The target is a phage tail fiber protein from Methylobacteriaceae.

Target sequence: MAGKSAFLENALLNYVKGVAFPAAPGGVFVALWNGDPLDDASGGTEVTKSIRDAGRVQATFGAIANKTISNSAIVDFGNSKGGTNVTHFALFSQQDGGNLLYTSPLTGGTQTINTTNPVSFPVGSLSITED

Starting binder sequence: SEEERRRFEREMDALLDRLAEAVKRGDFEEAKRLISILAEGLTRFPNRELSERFNRIMEEARRVFGPERFPLLRPQ

All structures and outcomes here come from computer prediction, and none was measured in an experiment.

The first variant makes the replacement M58->L in the binder's third helix, where methionine only grazes target I74 and S120. It is predicted to bind better and becomes the current lead. L58 packs on target P122, while binder P71 loses its contact with target N117 and binder R74 loses a hydrogen bond to target T107. The compact, branched leucine probably fits the proline ring better than flexible methionine does.

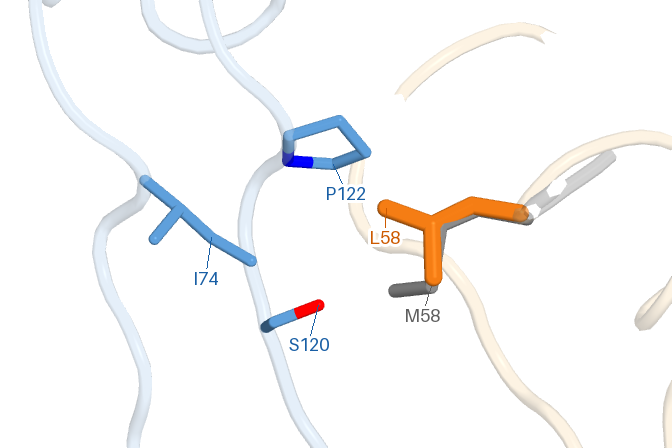
Binder M58->L near target I74, S120 and P122, with the old side chain in gray, the new one in orange and target residues in blue. In every panel, a dashed line is a polar contact in that particular model; only those that persist from model to model count as bonds in the text.

Next come K32->L in the second helix and S51->R in the third. Binder K32 hydrogen-bonds to the backbone of target T116 and rests on target P118, while binder S51 touches target V123. Computed binding goes down sharply, and the model finds no reliable pose. Leucine cannot make lysine's hydrogen bond, and arginine may crowd the valine, but the two effects cannot be separated.

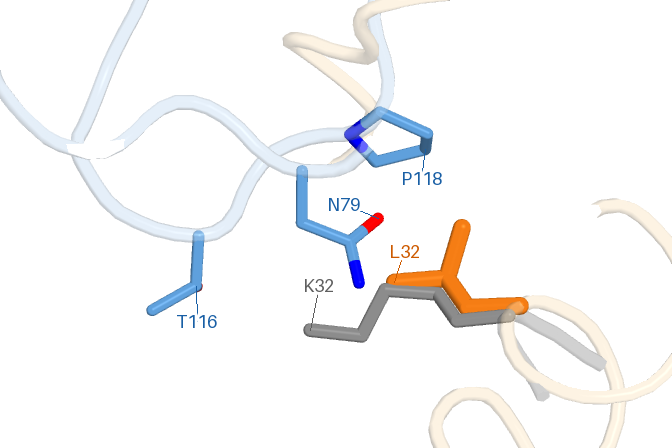
Binder K32->L near target N79, T116 and P118, with the variant laid onto the earlier design's pose.

Another pair is T43->R and R74->E. Binder T43, in the second helix, packs on target A73, and binder R74, in the C-terminal tail, pairs its backbone with that of target T107. The predicted effect is strongly negative, leaving the binder's placement uncertain. Either added bulk at 43 or reversed charge at 74 could be responsible.

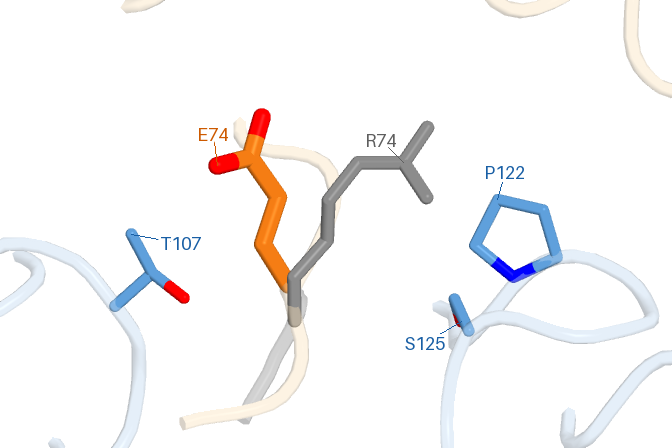
Binder R74->E with target T107, P122 and S125.

R69->Y changes a binder loop residue that only brushes target N117 and P118. The modelled interface deteriorates greatly, and no convincing complex emerges. Such light contacts do not explain so large a loss.

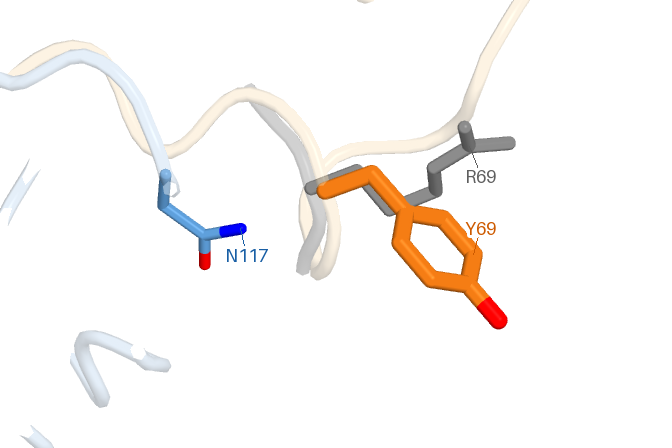
Binder R69->Y beside target N117.

In the third helix, N55->D alters a binder side chain that hydrogen-bonds to the backbone of target V123. This variant is predicted to bind far worse, with no dependable pose. Aspartate keeps asparagine's shape but lacks its hydrogen-bond donor, and its negative charge would probably sit poorly against a backbone carbonyl.

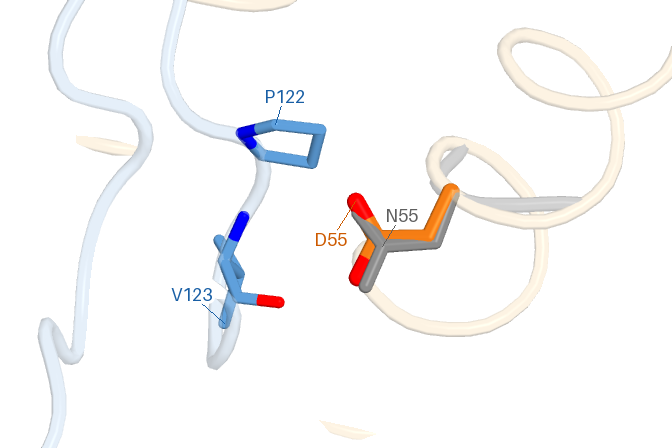
Binder N55->D near target P122 and V123, with the variant superposed on the earlier design's pose.

F28->G replaces a ring in the binder's second helix that lies against target P118. Computed binding falls steeply, and the model cannot place the binder with confidence. Aromatic rings pack well on proline, whereas glycine probably leaves a gap and may loosen the helix.

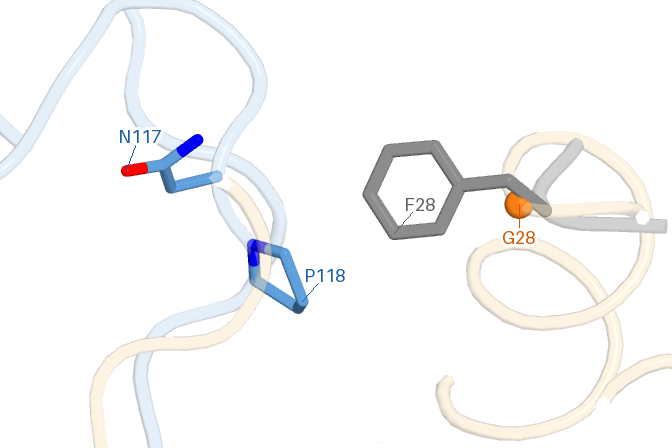
Binder F28->G with target N117 and P118.

R69->I puts a branched hydrophobic residue where the binder's arginine skims target N117 and P118. The predicted effect is heavily negative, again without a trustworthy pose. Since tyrosine fares similarly, the loss of arginine may matter more than the shape of its substitute.

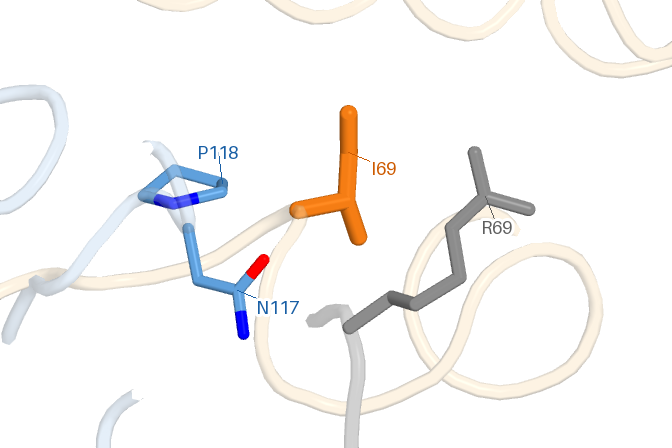
Binder R69->I near target N117 and P118, with the variant laid onto the earlier design's pose.

The next variant combines L58->P and L73->F. Binder L58 packs on target P122. Binder L73, in the tail, nestles among target L106, Q111, V119, S120 and F121, and its backbone hydrogen-bonds to target S120 and S125. The modelled interface deteriorates severely, with no settled arrangement of the chains. Proline may disrupt the third helix, or phenylalanine may overfill the leucine's pocket.

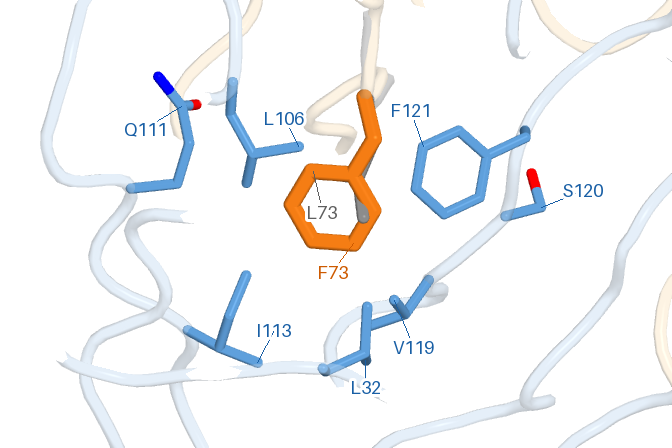
Binder L73->F among target L32, L106, Q111, I113, V119, S120 and F121.

Q76->W changes the binder's last residue, which pairs its backbone with target P105 and packs on target P105 and T107. The variant is predicted to bind worse. W76 lies on target P122 and G124 instead, and binder L73 loses its contacts with target L106 and S125, although binder R69 and P71 gain contacts with target N117. The large ring seems to draw the tail's end away from its backbone pairing.

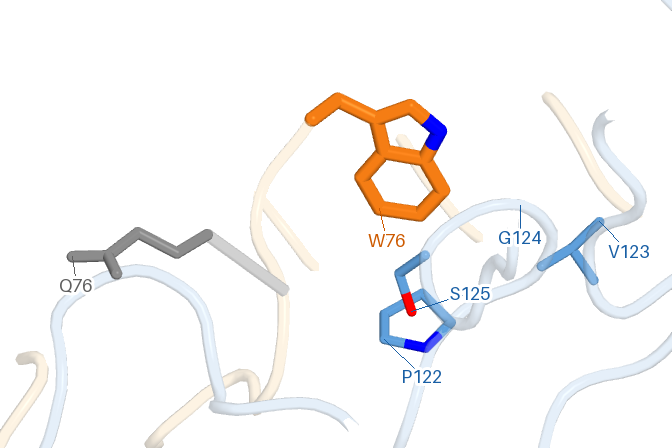
Binder Q76->W near target P122, V123, G124 and S125, with the old binder laid onto the new pose.

A39->Y and P75->M are made together. Binder A39, in the second helix, sits against target I74 and D76. Binder P75 packs on target F89, S125 and L126, with a backbone hydrogen bond to target T107. Computed binding drops a long way, and the pose becomes unreliable. Tyrosine may not fit the alanine's space, or the tail may need proline's rigidity.

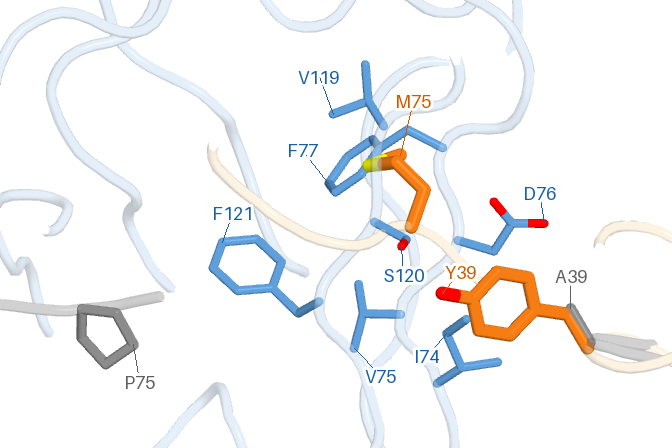
Binder P75->M and A39->Y with target I74, V75, D76, F77, V119, S120 and F121, the variant laid onto the earlier design's pose.

P71->I replaces a proline in the binder's tail that packs on target I113. The modelled interface improves greatly, and this variant becomes the current lead, carrying L58 with it. I71 packs on target N117 and V119 and forms backbone hydrogen bonds with target P118 and S120. Nearby, binder L73 trades target Q111 for target L32, while binder A39 loses touch with target I74. Unlike proline, isoleucine has a backbone NH to donate and favors an extended shape, which probably lets the tail pair with the target's strand as in a beta sheet.

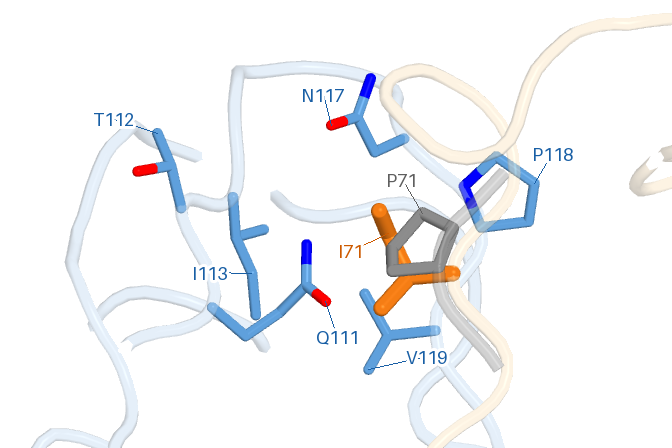
Binder P71->I with target Q111, T112, I113, N117, P118 and V119.

F70->Y adds a hydroxyl to the neighboring binder ring, which rests on target P118. The predicted effect is strongly negative, and no credible pose remains. The hydroxyl may lack room or a hydrogen-bond partner, though the contacts do not settle this.

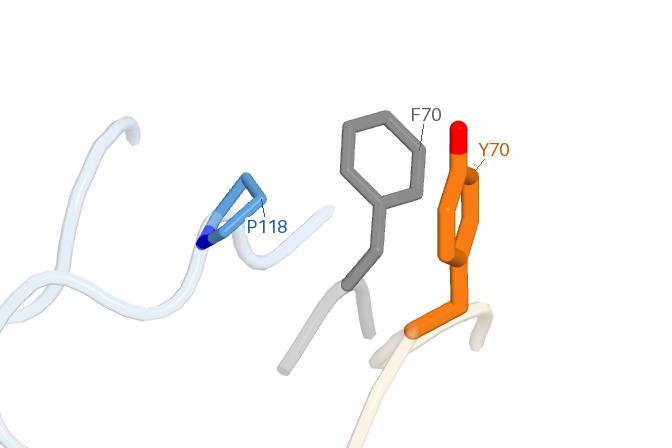
Binder F70->Y beside target P118.

P67->L alters a binder loop residue with no stable contact to the target. It is predicted to bind much worse. L67 makes no lasting contact either, but binder K32 loses its hydrogen bond to target T116, and binder L73 regains target Q111. The effect is probably indirect, with proline helping to shape the loop that leads into the tail.

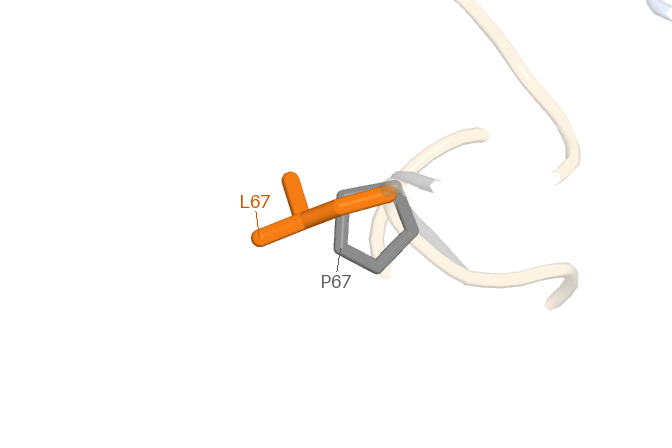
Binder P67->L, with no target residue close enough to be drawn.

K32->H is paired with L73->Y. Binder K32 packs on target N79 and P118 and hydrogen-bonds to the backbone of target T116. Binder L73 sits among target L32, L106, V119, S120 and F121, its backbone bonded to target S120 and S125. Computed binding goes far down, with no firm placement of the binder. Histidine may lack lysine's reach, or tyrosine may be too large for the pocket. Neither aromatic residue at 73 has been tested alone.

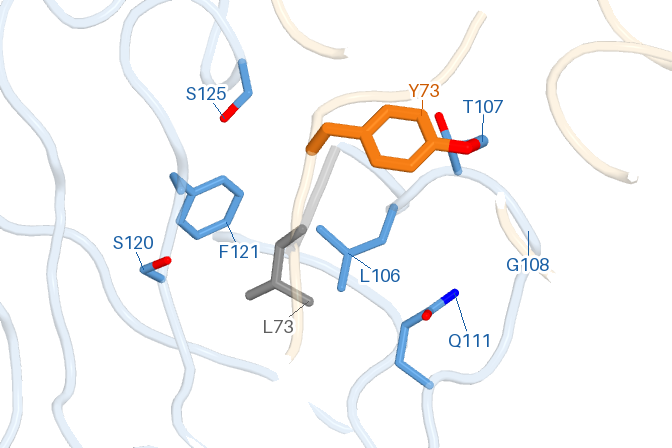
Binder L73->Y with target L106, T107, G108, Q111, S120, F121 and S125.

R69->V shortens the binder side chain that lightly touches target N117 and P118. The modelled interface deteriorates badly, and the pose is again uncertain. As with tyrosine and isoleucine, the contacts offer no explanation, but arginine's charge or length may help hold the loop in shape.

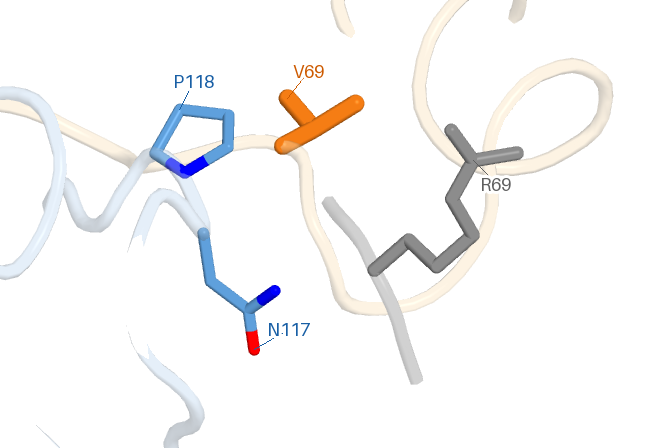
Binder R69->V near target N117 and P118, with the variant superposed on the earlier design's pose.

N55->S and R69->S put serine in place of binder N55, which hydrogen-bonds to the backbone of target V123, and binder R69, which grazes target N117 and P118. This variant is predicted to bind far worse. S55 keeps the hydrogen bond and the backbone of S69 gains one to target N117, but binder T43 and S51 lose their packing on target A73 and V123. The helices may have shifted, and the loss of R69 could be enough by itself to explain the outcome.

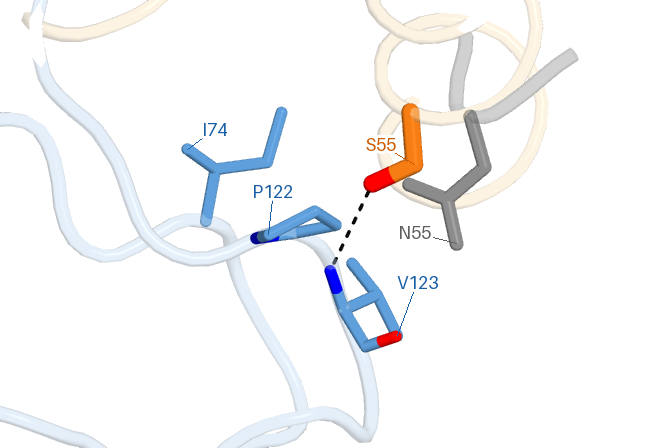
Binder N55->S with target I74, P122 and V123.

K32->E reverses the charge of the binder lysine that lies on target N79 and P118 and bonds to the backbone of target T116. Computed binding declines steeply. E32 keeps the packing and hydrogen-bonds to target N79, but the bond to target T116 is gone. This suggests a need for a long, positively charged donor, which the leucine and histidine variants would also fail to supply.

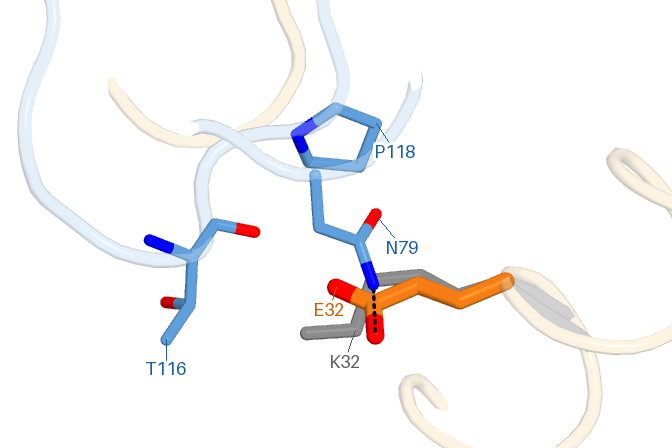
Binder K32->E with target N79, T116 and P118.

T43->I comes with R69->T. Binder T43 packs on target A73, and binder R69 just reaches target N117 and P118. The predicted effect is negative and large. Both new residues keep much the same contacts, but binder K32 loses its bond to target T116 and binder A39 leaves target D76. The result fits the other losses of R69, so it says little about isoleucine at 43.

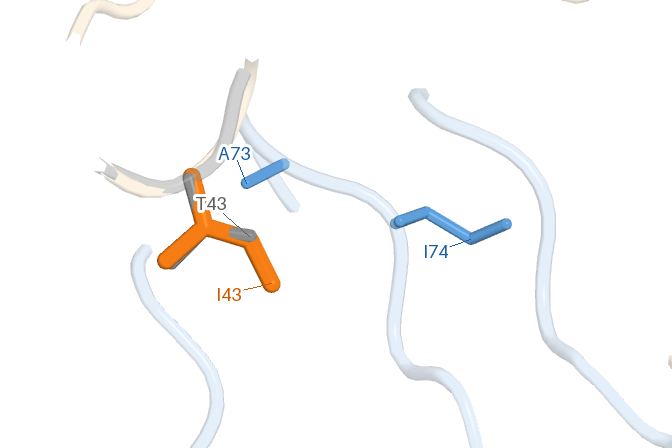
Binder T43->I beside target A73 and I74.

I35->L and S36->R change neighbors in the second helix. Binder I35 has no consistent target contact, and binder S36 only brushes target D76. The variant is predicted to bind better and becomes the current lead. L35 packs on target P118, while R36 forms a salt bridge with target D76, packs on target G78 and hydrogen-bonds to target N79. The backbone of binder E68 also gains a bond to target N117. Both added hydrophobic cover and charge pairing plausibly help, but neither replacement is tested alone.

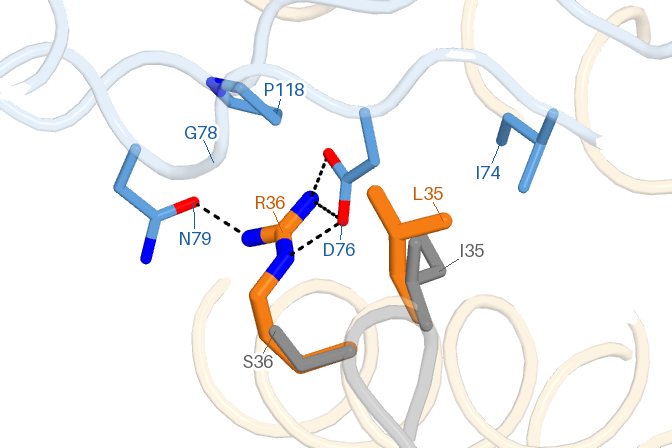
Binder S36->R and I35->L with target I74, D76, G78, N79 and P118.

This last lead is the best design overall, combining M58->L, P71->I, I35->L and S36->R. It is predicted to bind far better than the starting design, with a confidently modelled interface.

Final binder sequence: SEEERRRFEREMDALLDRLAEAVKRGDFEEAKRLLRILAEGLTRFPNRELSERFNRILEEARRVFGPERFILLRPQ

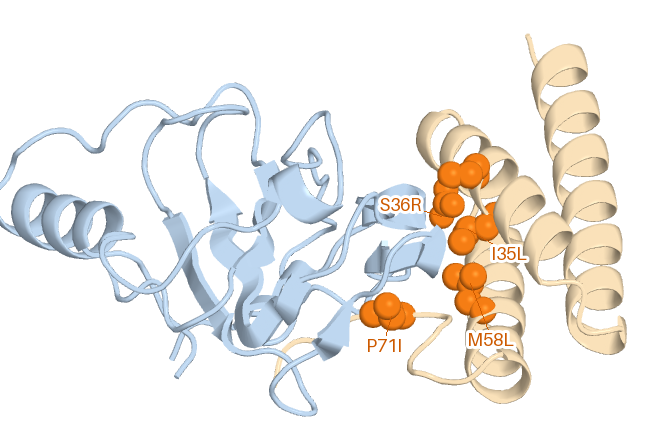
The whole final complex, with the target in pale blue, the binder in pale orange and side chains that differ from the start as orange spheres.

Against this target, the predictions favor an extended binder tail that pairs its backbone with target P118, S120, T107 and P105. Binder position 71 is best served by a strand-forming hydrophobic residue with a free backbone NH, such as isoleucine. The best design also keeps L73 against target L106, V119 and F121, P75 against target F89 and L126, and glutamine rather than tryptophan at its end.

Around the tail, the predictions favor hydrophobic cover for the target's exposed prolines, with binder F28, L35 and F70 on target P118 and binder L58 and L72 on target P122. They also favor hydrogen-bond donors from the helices: binder K32 for the backbone of target T116, binder N55 for that of target V123, and probably binder R36 for target D76 and N79. Binder positions 39, 43 and 51 stay small, though the evidence there comes only from paired replacements.

The predictions argue against acidic residues at binder 32 and 55, glycine at 28, tyrosine at 70 and, less certainly, aromatic rings at 73. They also favor keeping binder P67 and R69, which hardly touch the target yet cost a great deal of predicted binding whenever they are replaced.